# A minibinder against a secreted protein from Halobacteria

The target is a secreted protein from Halobacteria.

Target sequence: MERRDVLGTACSFVVAAVADCLSDQDEIGMSDSVPTEITNWEATRDLAQDAVPASDEPPRITVDGDSTVVVEGYIIYPSGNCDELVISPDRTEYDPEDGSLSVWVGYIRDQEPGEDCSIPESSTPYQVRVSFDDGVPDTVTALEYGSHGEREATKP

Starting binder: PPPRYEMLVEDPKGNEVLSSQVNRPVSQAELRRLFNEALSRVGGLSLDSFPGFEFNFDDDEEQEYEGVSPEGYRIRVRRYKRPFRFRRAQ

The predicted pose of the binder on its target:
């Protein structure tokens, strides 16, 4: 690592200040603060299937702007009328002491006695957006419980 | 705890395509901005797509609006009455 030439020159001349790029933000940002609370929660299903991870992949976690976490996936569940797809703020939890966010998307069997499961296996892309008062959590865990079991993604 | 505001949108076939919640007090203008941002992710909708949408911000009563766009999208918007001092504990 003794290469010098931070020709990465993008930092341009403040090359020495390229030190910016060197002074790893870990040392500064990671210990200062995490959000205090969720301010907005949103879910949409009007998405192209190829814009989200495939059903056999974990959900994808990204950050939009300064303070919004985005979780995207494609969920398959066994019956469109016997199973309730659950994409709900009640399954989103934020712990400000740990700076950790958990987002769960899944299905629950909700069959009434005697009901035939006439609608077969169903599926949908989904996007959940969780916005905060300041910044984003230190960790995010996304859980997806579909027909083929549970998949998990984590973002450090 | 229940949100302060909730919006649900269904497409013309009755499928839920958008659910949005705001967990803090906001002005009428800010609420419209937040919901319009969410609606823009659904086929380019906005609150203007739904005739007669309005809330009475003069009081703190629960309110509900339902509307249907010309394209057949259905929206429901609800304002919840909230205790003015509550805390959430884990």

All structures and binding outcomes described here are computed predictions, not measurements.

## The loop facing target Arg45

The first mutant changes binder glutamate 16 to aspartate. In the parent, meaning the best design so far, this loop residue lies against target Arg45 and forms a salt bridge with it. The mutation is predicted to be neutral, and the parent is kept. Asp16 retains the charge but, being shorter, only grazes Arg45.

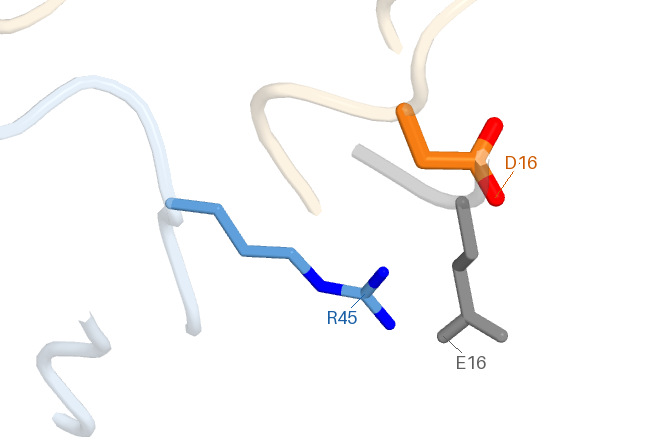
Binder glutamate 16 to aspartate beside target Arg45, with the old side chain gray, the new one orange and target residues blue. In every panel, a dashed line is a polar contact in that particular model; only those that persist from model to model count as bonds in the text.

Changing glutamate 16 to alanine removes the Arg45 partner's charge altogether. Predicted affinity holds steady, and the parent stays. Ala16 hardly reaches Arg45, so the salt bridge seems to contribute little, as is common for ion pairs exposed to water.

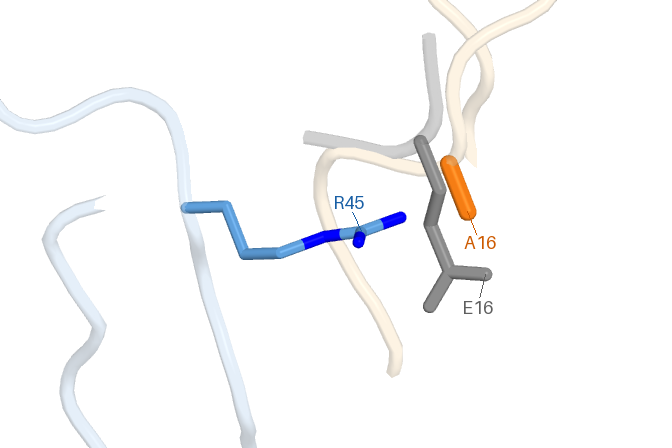
Binder glutamate 16 to alanine, beside target Arg45.

## Around target Glu42

Binder serine 20 to glutamine alters the second strand, which pairs with a target strand, at a point where serine rests against target Glu42. Predicted affinity falls, and the mutant is set aside. Gln20 still touches Glu42 and adds a hydrogen bond to target Asn40, but the binder shifts. The longer side chain may not fit the original arrangement.

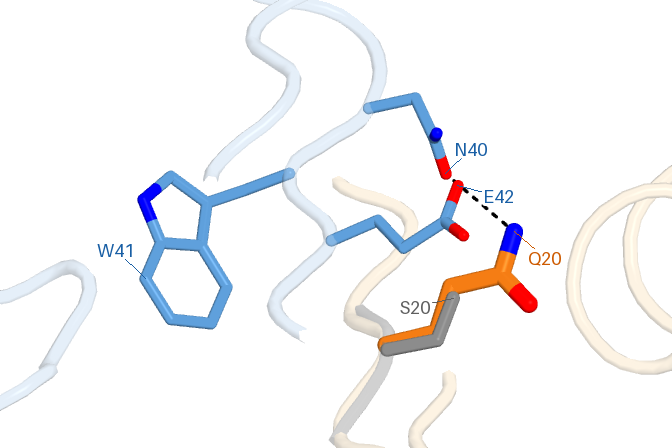
Binder serine 20 to glutamine near target Asn40, Trp41 and Glu42, with the old binder laid onto the new pose.

The next mutant combines glutamate 16 to tyrosine with arginine 41 to glycine. Binder Glu16 pairs with target Arg45, while binder Arg41, on the helix, forms a salt bridge with target Glu42 and lies against the like-charged target Arg129. The pair is predicted to be strongly deleterious and is discarded. No reliable binding arrangement emerges. Glycine removes the bridge and could loosen the helix, although a role for the tyrosine cannot be excluded.

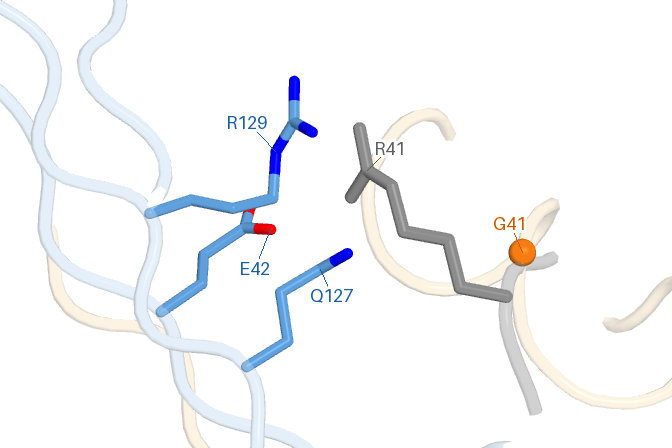
Binder arginine 41 to glycine, near target Glu42, Gln127 and Arg129.

## Outlying positions and the helix

Proline 51 to glutamate and phenylalanine 84 to tyrosine change binder loop residues that have no consistent contact with the target. Together they are predicted to boost binding, and this mutant becomes the parent. The binder repositions, yet neither new residue makes a lasting contact. The contacts therefore do not explain the gain, and neither mutation can be credited alone.

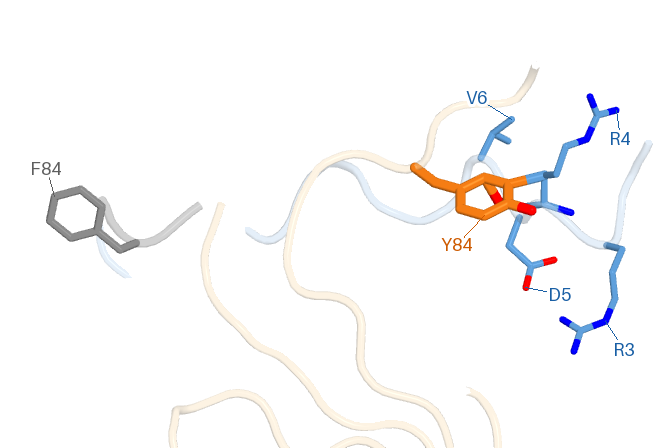
Binder phenylalanine 84 to tyrosine, with target Arg3, Arg4, Asp5 and Val6 drawn and the old binder laid onto the new pose.

Arginine 4 to tyrosine is paired with arginine 41 to lysine. Binder Arg4, in the first strand, has no stable target partner, whereas binder Arg41 meets target Glu42 and Arg129. Predicted affinity falls sharply, so the parent is retained. The binder shifts, with Lys41 keeping the salt bridge and the Arg129 contact and Tyr4 finding no steady partner. Arginine's flat guanidinium group may offer something lysine cannot, or the tyrosine may be responsible.

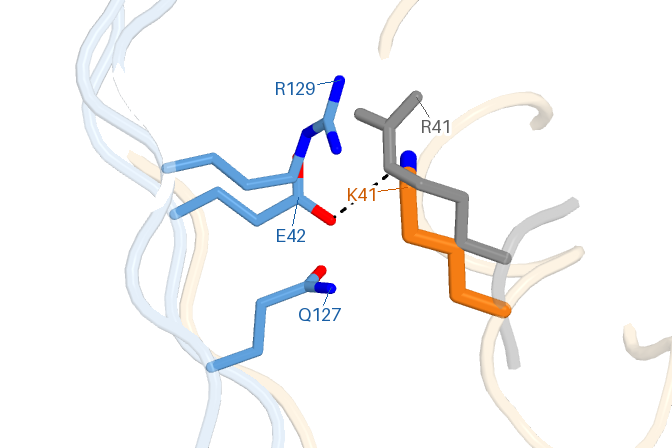
Binder arginine 41 to lysine, near target Glu42, Gln127 and Arg129.

## The strand end at target Thr39

Another mutant carries asparagine 23 to glutamate and arginine 78 to histidine. Binder Asn23 lies against target Thr39 and shares a backbone hydrogen bond with it; binder Arg78, in the fourth strand, makes no regular contact. The combination is predicted to diminish binding greatly and is dropped. Glu23 loses the backbone bond and only brushes Thr39, while His78 stays off the interface. Both mutations make the binder more negative, which may suit this acidic surface poorly.

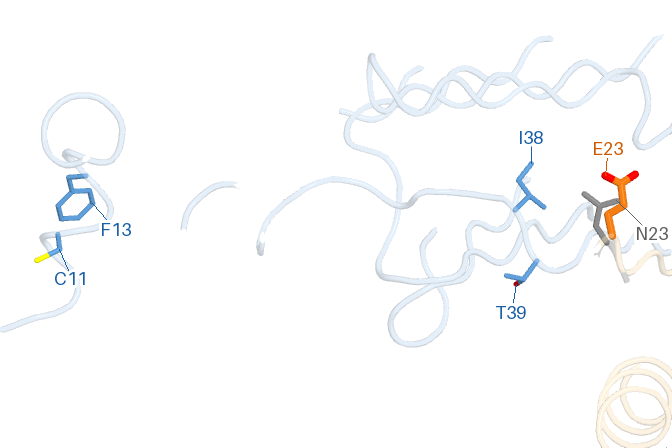
Binder asparagine 23 to glutamate, with target Cys11, Phe13, Ile38 and Thr39.

Arginine 24 to tyrosine replaces the adjacent binder loop residue, which also rests on target Thr39. This mutation is predicted to be severely deleterious and is not kept. Tyr24 still touches Thr39, but the binder moves. A flexible, positive side chain may be preferable to a rigid ring so near target Glu37.

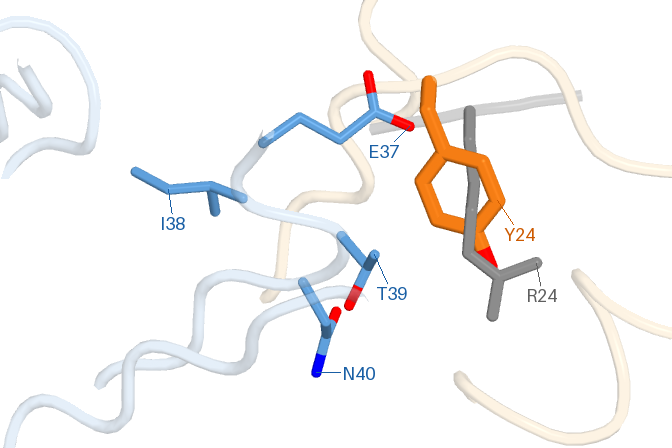
Binder arginine 24 to tyrosine, near target Glu37, Ile38, Thr39 and Asn40.

Asparagine 23 to leucine revisits the binder's backbone partner of target Thr39, this time with leucine 34 to alanine, at a helix position lacking steady target contact. Predicted affinity falls, and the parent stands. Leu23 preserves the backbone bond and touches target Ile38 and Thr39, while binder Arg24 leaves Thr39 for a salt bridge with target Glu37. Ala34 remains off the interface. The smaller residue might weaken the binder's own packing, but the two effects cannot be separated.

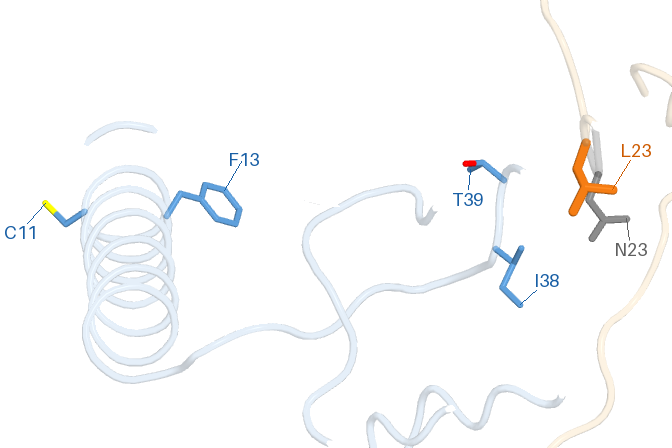
Binder asparagine 23 to leucine, with target Cys11, Phe13, Ile38 and Thr39.

## The helix and its neighboring strands

Glutamate 16 to arginine comes with alanine 38 to valine. In the current parent, binder Glu16 only skims target Arg45, and binder Ala38 only skims target Glu42. The mutant is predicted to diminish binding and is not adopted. Arg16 remains marginal, while Val38 presses against Glu42. Binder Leu18 moves from Glu42 to target Thr44, and other contacts rearrange along the strand. Crowding by valine or repulsion between the arginines could contribute.

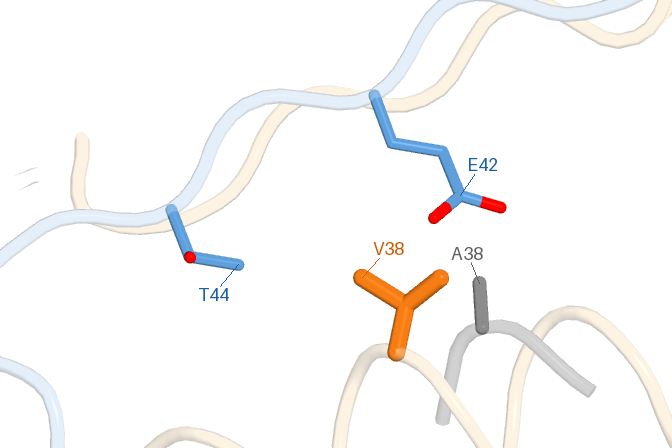
Binder alanine 38 to valine, near target Glu42 and Thr44.

Arginine 4 to asparagine changes only the first-strand binder residue, which has no persistent target contact. It is predicted to be beneficial and is carried into the new parent. The binder settles differently, but Asn4 also lacks a steady partner. The effect appears indirect, and the contacts leave it unexplained.

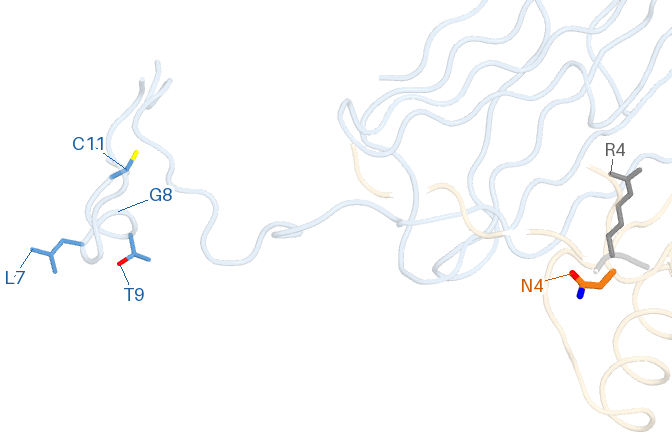
Binder arginine 4 to asparagine, with target Leu7, Gly8, Thr9 and Cys11.

## The middle of the paired strand

Leucine 18 to glutamate alters a binder side chain that lies against target Glu42. Predicted affinity falls steeply, and the mutant is rejected. The model finds no dependable placement for the binder. Repulsion between neighboring carboxylates, together with the loss of nonpolar surface, is a likely cause.

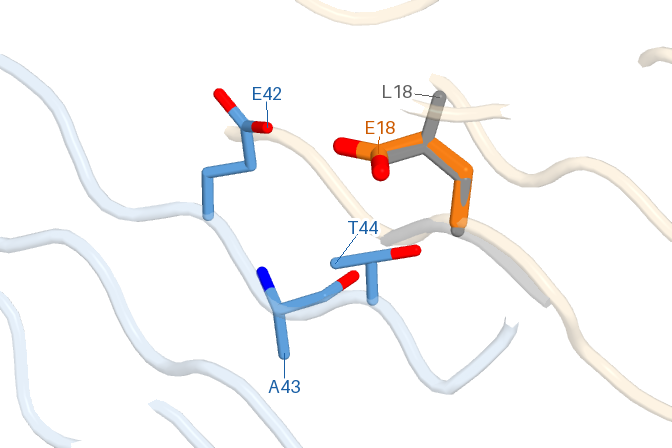
Binder leucine 18 to glutamate near target Glu42, Ala43 and Thr44, with the mutant laid onto the parent's pose.

Glutamine 21 to methionine affects a binder residue that touches target Pro89 and shares a backbone hydrogen bond with target Trp41. The mutation is predicted to boost binding, making this mutant the parent. Met21 keeps both interactions and also nestles against Trp41, whose ring probably suits a flexible, nonpolar side chain. Binder Tyr84 now contacts Pro89 and hydrogen-bonds to target Asp90, including its backbone, while binder Asn23 loses its packing against target Thr39.

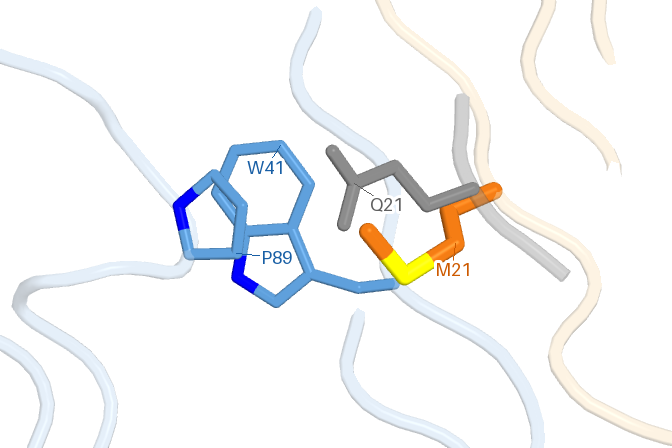
Binder glutamine 21 to methionine, beside target Trp41 and Pro89.

Methionine 21 to serine shortens the binder side chain that covers target Trp41 and Pro89. The change is predicted to be highly deleterious, so methionine stays. Ser21 keeps the backbone bond but loses the side-chain packing, the binder shifts, and its Tyr84 releases target Pro89 and Asp90. Backbone pairing alone seems insufficient here.

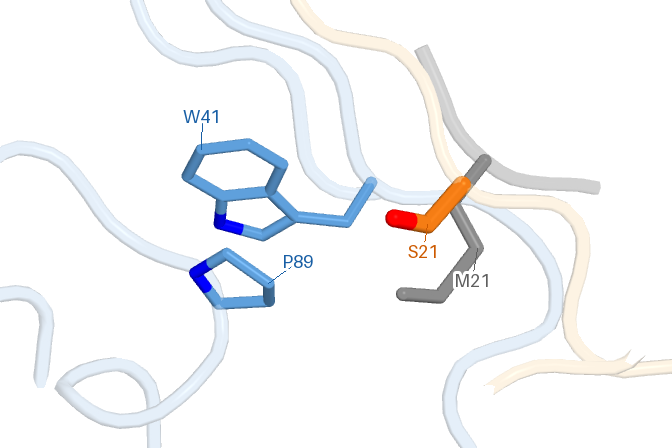
Binder methionine 21 to serine, beside target Trp41 and Pro89.

Leucine 18 to methionine places another nonpolar residue where the binder meets target Glu42. Predicted affinity is essentially unchanged, and leucine is retained. Met18 touches both Glu42 and target Thr44, suggesting that uncharged, nonpolar character matters more than exact shape.

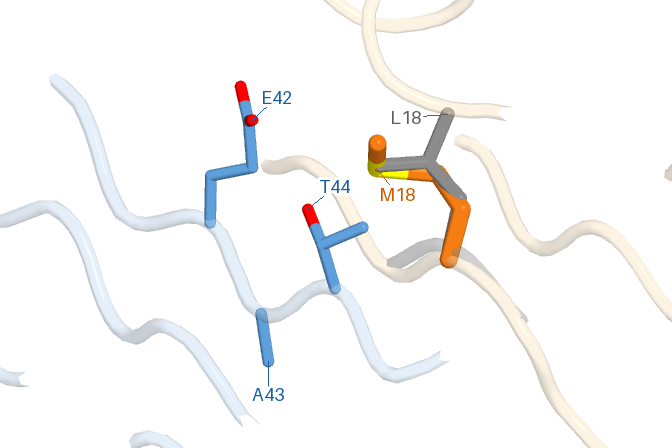
Binder leucine 18 to methionine, near target Glu42, Ala43 and Thr44.

## What the target wants from a binder

The best design carries arginine 4 to asparagine, glutamine 21 to methionine, proline 51 to glutamate and phenylalanine 84 to tyrosine. Its predicted binding is far better than the starting design's, and its interface is modelled with confidence.

Final binder: PPPNYEMLVEDPKGNEVLSSMVNRPVSQAELRRLFNEALSRVGGLSLDSFEGFEFNFDDDEEQEYEGVSPEGYRIRVRRYKRPYRFRRAQ

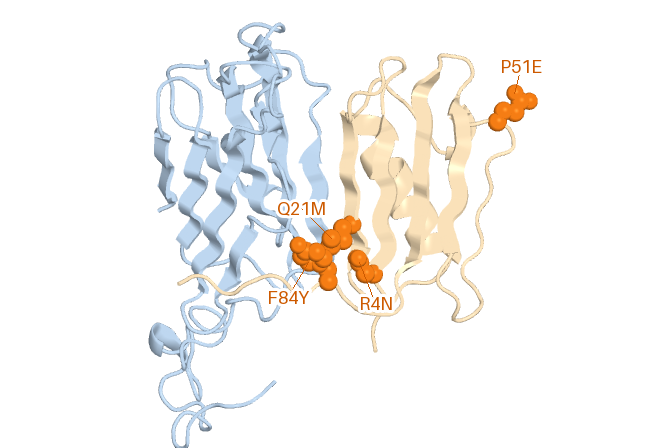
The final complex, with the target pale blue, the binder pale orange and side chains that differ from the start shown as orange spheres.

The predictions favor strand pairing, with binder Val17, Ser19, Met21 and Asn23 making backbone hydrogen bonds to target Arg45, Ala43, Trp41 and Thr39, respectively. Along that strand they favor leucine or methionine at 18, small serine at 20, and a long nonpolar side chain at 21 against target Trp41 and Pro89. Arginine is preferred at binder position 24 and probably at 41, although 41 was changed only in double mutants. Position 16 tolerates losing its salt bridge.

The binder's tail extends the modelled interface. Its Tyr84 meets target Pro89 and Asp90, and its Phe86 rests on target Ile38, Trp41, Pro89 and Thr92. Binder Arg87 pairs with the backbone of target Tyr94, and binder Arg88 forms a salt bridge with target Asp95. None of these tail residues was tested alone.

The predictions disfavor glutamate at binder position 18, glutamine at 20, serine at 21 and tyrosine at 24. They also argue against judging a mutation by added contacts alone, since a new hydrogen bond can accompany lower predicted affinity.